Student: A phenylalanine sits on a helix of this target, an Hpt domain-containing protein from Paracoccaceae, with its ring offered to a minibinder.

Target: MSGMIAWSRVNELREEIGNEDFDEVVALLLREVEEVIGRLRDAPEIERMEADLHFVKGSALNLGFRSLAELCDLGERQCAAGAANEVRLEEIIGAYERSKTRFQSEMPRFLGS

Starting binder: SLLAVAKEMTKTMTRFEVTELLNDVLTSLNRHPKGLPVEGDYTADEYREAIRFLARKIEEMAQ

Predicted complex (target, then binder):
Amino acid sequence: MSGMIAWSRVNELREEIGNEDFDEVVALLLREVEEVIGRLRDAPEIERMEADLHFVKGSALNLGFRSLAELCDLGERQCAAGAANEVRLEEIIGAYERSKTRFQSEMPRFLGS
Amino acid sequence: SLLAVAKEMTKTMTRFEVTELLNDVLTSLNRHPKGLPVEGDYTADEYREAIRFLARKIEEMAQ
Repeated sequence: MSGMIAWSRVNELREEIGNEDFDEVVALLLREVEEVIGRLRDAPEIERMEADLHFVKGSALNLGFRSLAELCDLGERQCAAGAANEVRLEEIIGAYERSKTRFQSEMPRFLGS
Repeated sequence: SLLAVAKEMTKTMTRFEVTELLNDVLTSLNRHPKGLPVEGDYTADEYREAIRFLARKIEEMAQ
């Protein structure tokens, strides 16, 4: 629970690229991830699933969405092993929604001065 | 330069692919040498330049 968002890593990235660039990158990644999550929810395609999970995993790691990244990593490995039908999309989608909600509600606290 | 590499690579990429490249660059910056997905060692300033370019590219492609 407390490890859902890796705030220390989020703050490290912000310090390395600066507040303005960081804010822009966060908004952009959330938008792009939301689109991919929407496809996984509404029209999942086995042929795209590994790529979609890899995309979400990479974005999740950079946003500090640790729980989401772990679920996507497992799903990606399942796809690579020919077991795409075992991917728990509902769990992944739920983790995304919870992580986004937590991130947005807590961001002022963790990203304040 | 990482910026020159990013500019060349993104000439034929979709928005999805450019965003993946941005993720790789951001991951390399955070995880440093062991996670480098692009060629060469780059300075922090070079990473920042590339990140700005990629972010602008994605925003332009989204319009």

How do they meet?

Tutor: That ring is target Phe55, and binder Phe16, Thr19 and Glu20 lie against it. Further along the binder's second helix, Asn23 and Thr27 hydrogen-bond to target Asn62. The third helix runs past target Asp21, Leu28 and Arg31. These structures, and every change in binding we discuss, are computed rather than measured.

Student: Each round mutates the binder and compares it with the parent, the best design so far. Does A55V improve it?

Tutor: It appears not; predicted binding is unchanged. Ala55, on the third helix, only grazes target Glu24 and Leu28. Valine rests against both, but the closer fit brings no evident benefit, so alanine stays.

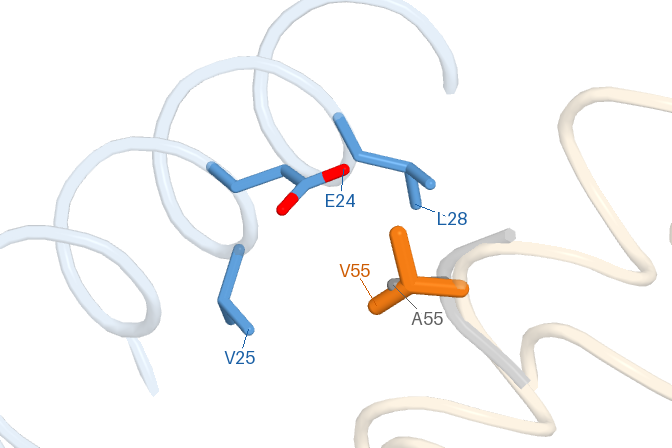
A55V beside target Glu24, Val25 and Leu28, with the old side chain gray, the new one orange and target residues blue. Only one of the repeated predictions is pictured each time, with dashes for its possible hydrogen bonds; the description keeps to bonds found in a majority of the models.

Student: Is the R15A variant predicted to bind more strongly?

Tutor: No, it appears to bind more weakly. Arg15, on the second helix, lies along target Glu32 and forms salt bridges with it and Glu35. Alanine is too short to keep any steady contact. Losing the packing, the charge pairing or both could explain the drop.

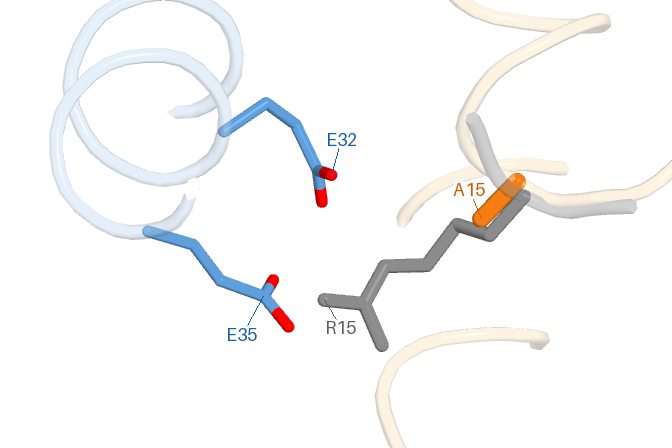
R15A with target Glu32 and Glu35.

Student: A colleague thinks L26F binds more poorly than the parent. Is that so?

Tutor: Yes, predicted binding is far weaker. Leu26, midway along the second helix, fits against target Val25 and Asn62. Phenylalanine also reaches target Leu13, Ile17 and Leu29, but binder Asn23 loses its packing on target Gly58. The ring may be too bulky, prying its neighbor away despite touching more hydrophobic surface.

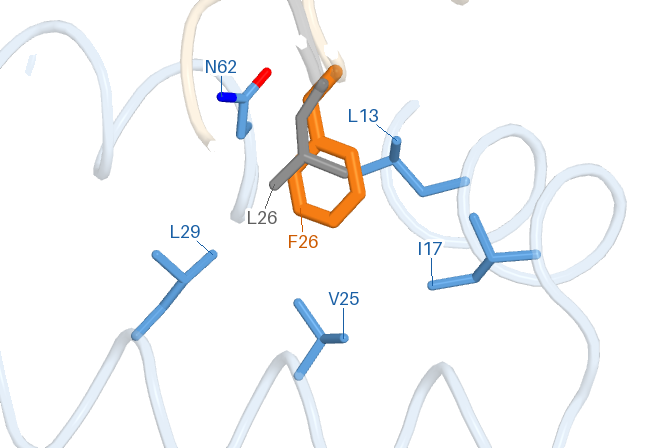
L26F among target Leu13, Ile17, Val25, Leu29 and Asn62.

Student: What impact does L29F have?

Tutor: Predicted binding strength increases, and this becomes the parent. One helical turn beyond position 26, binder Leu29 touches target Glu16, while phenylalanine covers Ile17 as well. Binder Asn30 gains hydrogen bonds to target Glu12 and Glu16, and binder Arg48 stops packing on Ile17. The gain may come from the ring or from this local rearrangement.

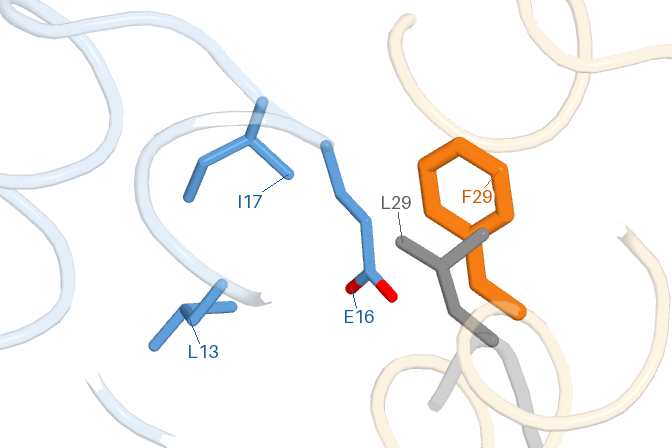
L29F with target Leu13, Glu16 and Ile17.

Student: Would you call R48Y a stronger or weaker binder?

Tutor: Much weaker, by prediction. In the parent, Arg48 on the third helix hydrogen-bonds to the backbone of target Glu16. Tyrosine instead presses against target Leu13, Glu16 and Ile17. Binder Phe29 loses Ile17, and Asn30 loses its bonds to target Glu12 and Glu16. The new ring seems to compete for surface already in use.

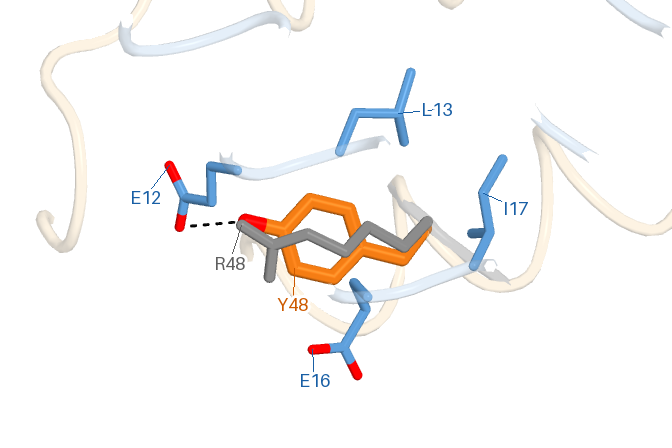
R48Y, with the old binder laid onto the new pose, beside target Glu12, Leu13, Glu16 and Ile17.

Student: Is the binder improved by P33A?

Tutor: In the prediction, yes. Pro33, near the end of the second helix, has no lasting contact with the target, whereas alanine settles against target Glu16. Proline also lacks the backbone NH that helices use for hydrogen bonding, so replacing it may help this end sit properly. The parent is now L29F+P33A.

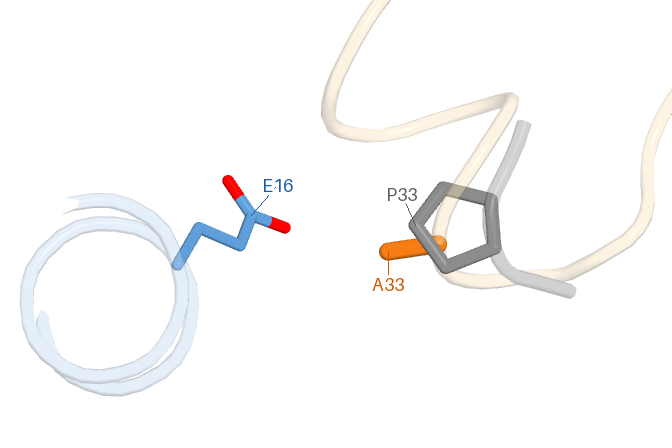
P33A next to target Glu16.

Student: Is F16M expected to bind more tightly?

Tutor: No, it appears comparable. Binder Phe16 rests on target Phe55, and methionine does likewise. A flexible hydrophobic chain apparently covers that ring about as well as an aromatic partner does. The parent keeps Phe16.

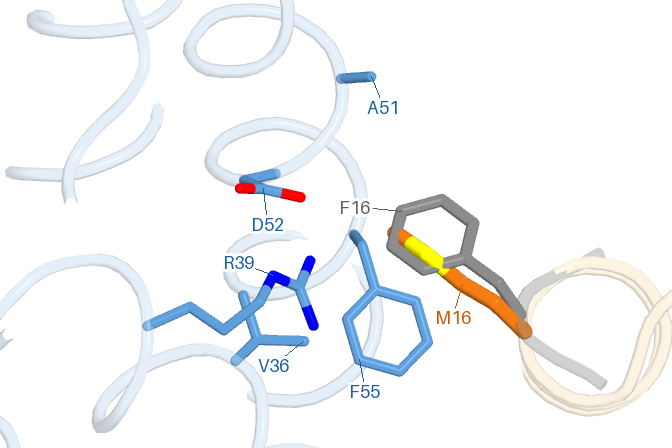
F16M with target Val36, Arg39, Ala51, Asp52 and Phe55.

Student: My colleague expects E59D to bind more poorly. What is your opinion?

Tutor: Predicted binding is comparable, so the parent stands. Glu59, late in the third helix, forms a salt bridge with target Arg31. The shorter aspartate preserves it, though its charge lies close to the like charge of target Glu24. Either acid seems to serve.

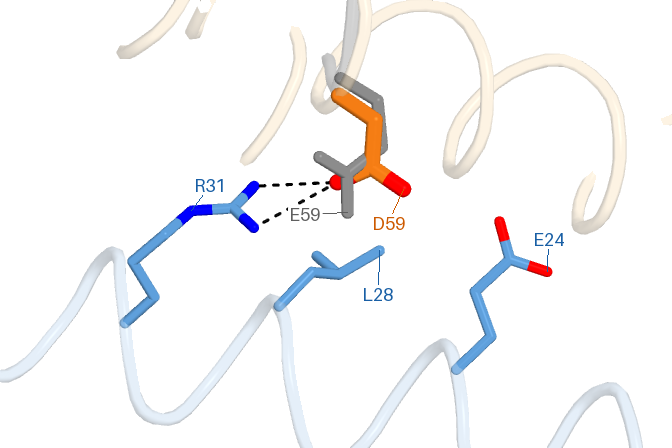
E59D with target Glu24, Leu28 and Arg31.

Student: How does R48K affect binding?

Tutor: Predicted strength is unaffected, and arginine stays. Lysine gives up the hydrogen bond to the backbone of target Glu16 and leans on Ile17; elsewhere, binder Asn23 loses a hydrogen bond to target Asn62. So arginine's backbone bond looks dispensable. Taken with tyrosine, this suggests that a slender, positive side chain suits this acidic neighborhood better than a ring.

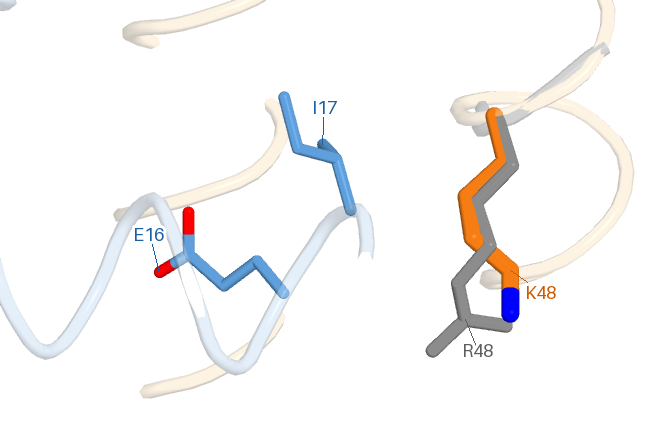
R48K with target Glu16 and Ile17.

Student: With R15L, is the binder stronger or weaker?

Tutor: Neither; the prediction matches the parent, which keeps Arg15. Leucine loses the salt bridges to target Glu32 and Glu35 but still packs on Glu32, although binder Ile58 no longer does. Since alanine weakens predicted binding and leucine does not, covering Glu32 probably matters more here than pairing charges.

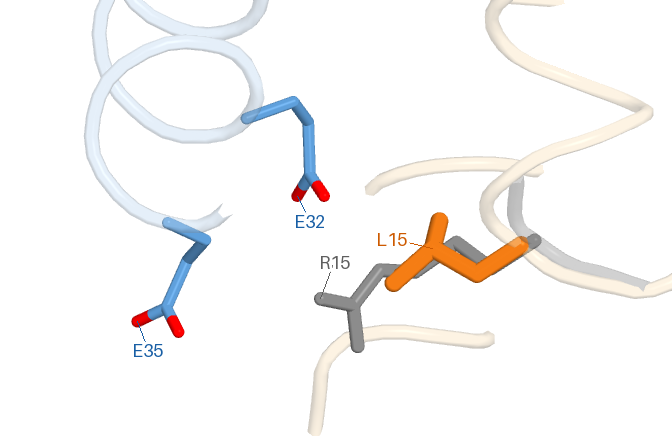
R15L with target Glu32 and Glu35.

Student: Does R52Q make a better binder?

Tutor: It appears not; nothing changes in predicted strength. Arg52, on the third helix, lies against target Asp21 and forms a salt bridge with it. Glutamine keeps the packing and substitutes a hydrogen bond, so a neutral donor seems sufficient. The mutation is not carried forward.

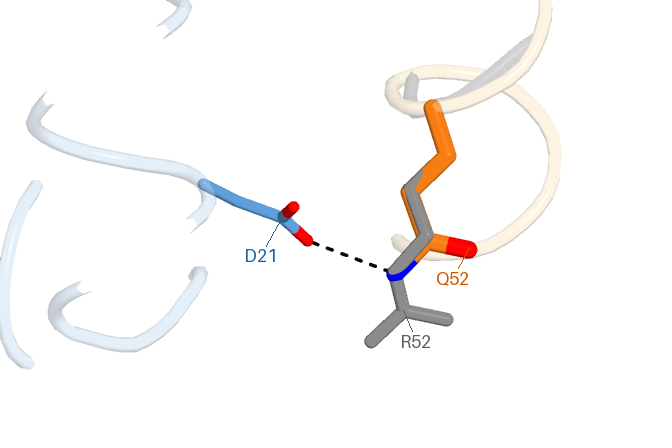
R52Q facing target Asp21.

Student: Is H32Y predicted to bind more strongly?

Tutor: No, about equally, so histidine stays. Neither residue at this position near the end of the second helix makes steady contact with the target. Binder Glu59 now sits near the like charge of target Glu24, with no apparent cost.

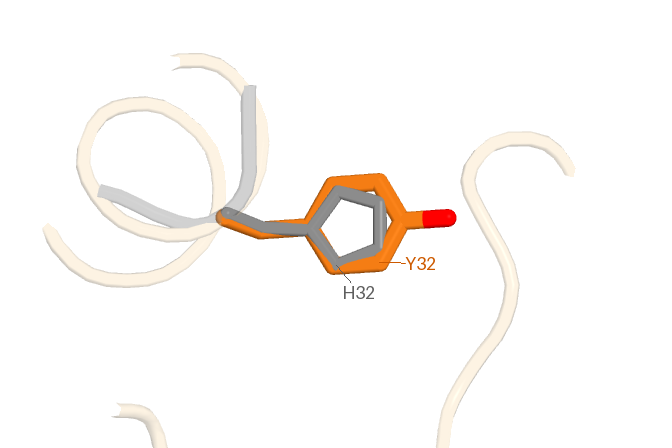
H32Y, with no target residue close enough to be drawn.

Student: Is R52N a poorer binder than the parent, as my colleague suspects?

Tutor: No, computed binding is comparable, and Arg52 remains. Asparagine loses both the salt bridge and the packing on target Asp21 but hydrogen-bonds to it. Binder Glu59 again lies near target Glu24. All the residues tried at position 52 offer Asp21 a polar partner, which may be all it needs.

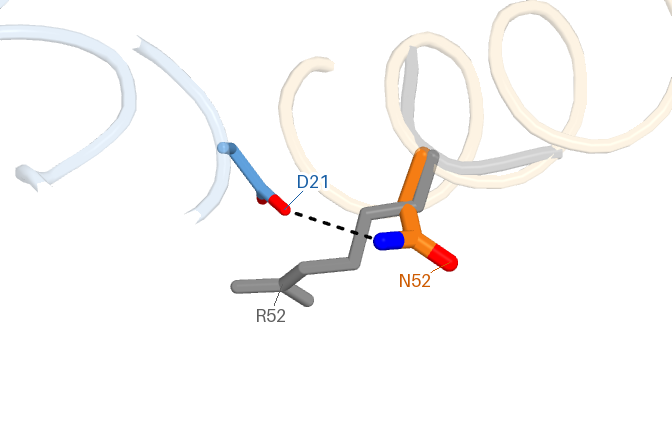
R52N facing target Asp21.

Student: What is the effect of A33R?

Tutor: Predicted binding holds steady, and alanine is kept. Arginine touches target Glu16 as alanine does, without forming a salt bridge. Since such different side chains fare alike, the earlier gain plausibly comes from removing proline or simply reaching Glu16.

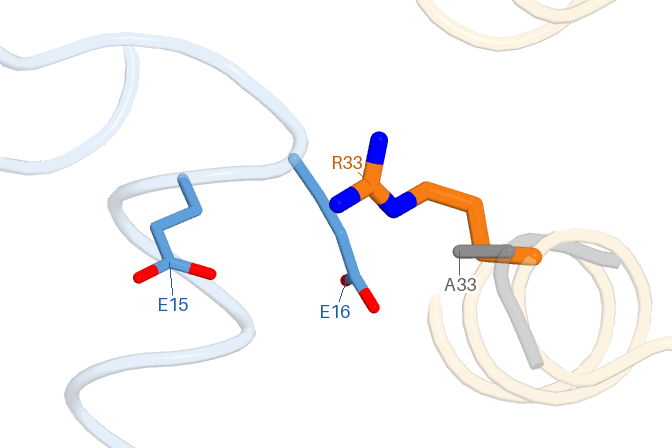
A33R with target Glu15 and Glu16.

Student: Would I58N be stronger or weaker?

Tutor: Neither, in the model. Ile58, on the third helix, packs against target Leu28 and Glu32. Asparagine holds on to Leu28 and hydrogen-bonds to target Arg31 and Glu32, while binder Leu22 gains contact with Leu28. These new interactions may offset the lost hydrophobic bulk. The parent keeps isoleucine.

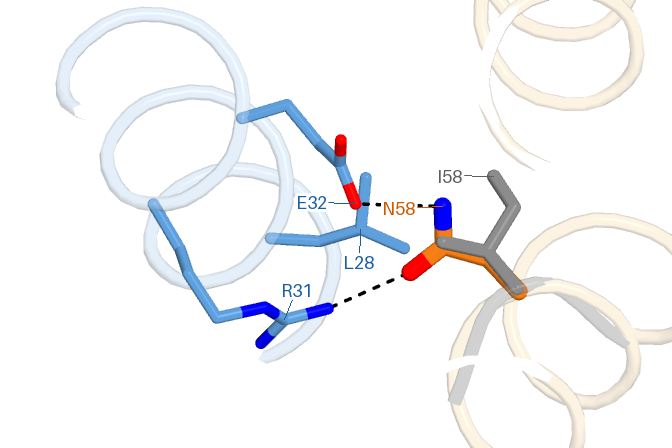
I58N with target Leu28, Arg31 and Glu32.

Student: Is the binder improved by F29L?

Tutor: It appears not; predicted binding is about the same. Restoring leucine keeps the contact with target Glu16 and drops the one with Ile17. That is surprising, since phenylalanine helped earlier. Binder Ala33 is now present and may make the ring less necessary, but the contacts do not settle this. Phe29 stays.

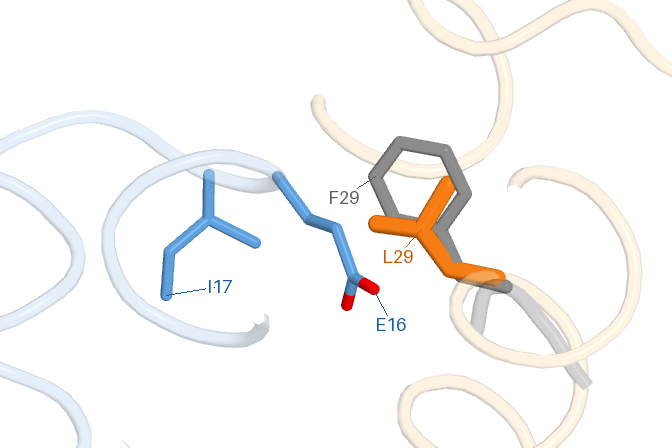
F29L with target Glu16 and Ile17.

Student: Should we expect E59I to bind more strongly?

Tutor: No, it appears to bind more weakly. The salt bridge from Glu59 to target Arg31 disappears, and isoleucine lies against target Asp21, Glu24 and Val25 instead. A hydrophobic group is probably a poor neighbor for those carboxylates, which favor water or polar partners.

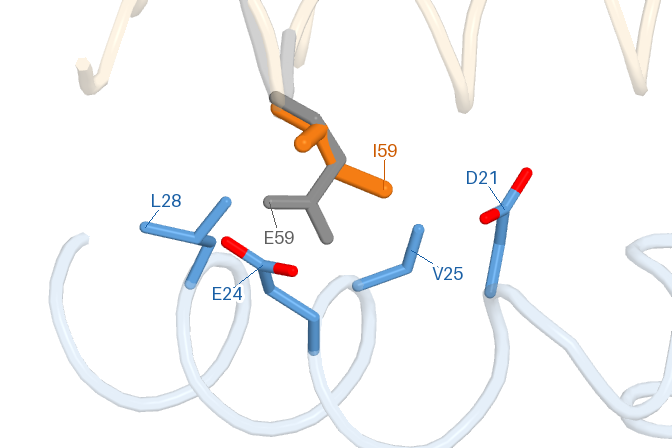
E59I, with the old binder laid onto the new pose, beside target Asp21, Glu24, Val25 and Leu28.

Student: My colleague thinks A55K binds more poorly. Do you agree?

Tutor: No, predicted binding is comparable, so the parent is unchanged. Where alanine only brushes target Glu24 and Leu28, lysine packs on both and forms a salt bridge with Glu24. Meanwhile binder Glu59 loses its bridge to target Arg31, so one charge pair may simply replace another.

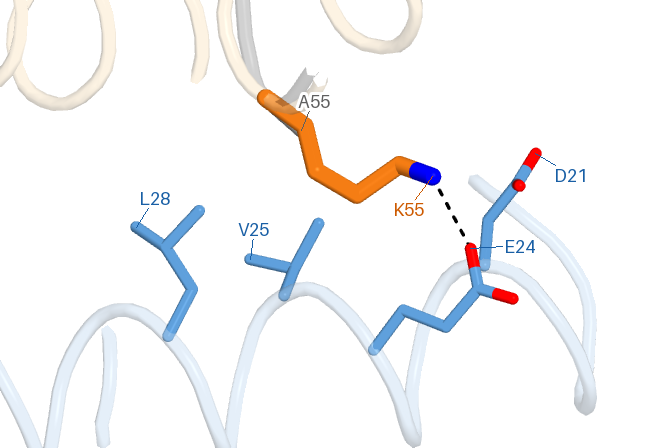
A55K with target Asp21, Glu24, Val25 and Leu28.

Student: Which design is best overall?

Tutor: L29F+P33A, which is predicted to bind far better than the starting binder.

Final binder: SLLAVAKEMTKTMTRFEVTELLNDVLTSFNRHAKGLPVEGDYTADEYREAIRFLARKIEEMAQ

Both mutations lie toward the end of the second helix, around target Glu16. In this model, binder Asn30 also hydrogen-bonds to target Glu12 and Glu16, and binder Lys34 forms a salt bridge with Glu12.

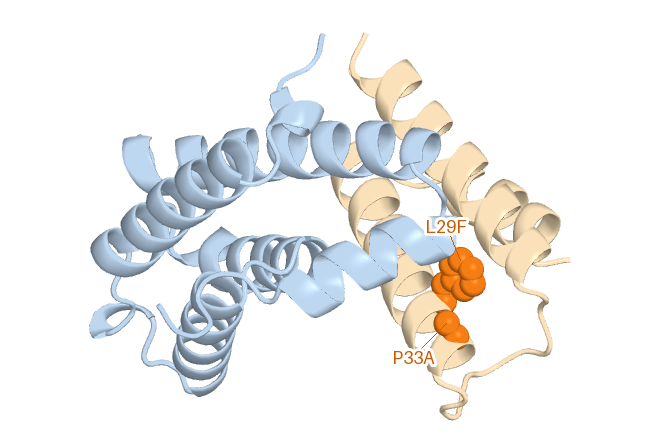
The final complex, with the target pale blue, the binder pale orange and the side chains that differ from the start shown as orange spheres.

Student: So what does this target want from a binder?

Tutor: The predictions favor a helix running from target Phe55, past Asn62, to Glu16 and Ile17. Binder position 15 needs enough length to cover target Glu32, with arginine or leucine. Position 16 takes phenylalanine or methionine against target Phe55, and position 26 prefers leucine to a ring. Phenylalanine suits position 29, although leucine does as well once Ala33 is present, and position 33 accepts alanine or arginine. Binder Thr19, Glu20, Asn23 and Thr27 supply central contacts, but no round tests them.

On the third helix, the predictions favor arginine or lysine at 48, a hydrogen-bond donor at 52 for target Asp21, and an acid at 59 near target Arg31. Positions 55 and 58 tolerate the polar and nonpolar residues tried. Avoid alanine at 15, phenylalanine at 26, proline at 33, tyrosine at 48 and isoleucine at 59. Touching more of this target is not enough, especially when a new side chain displaces its neighbors' contacts.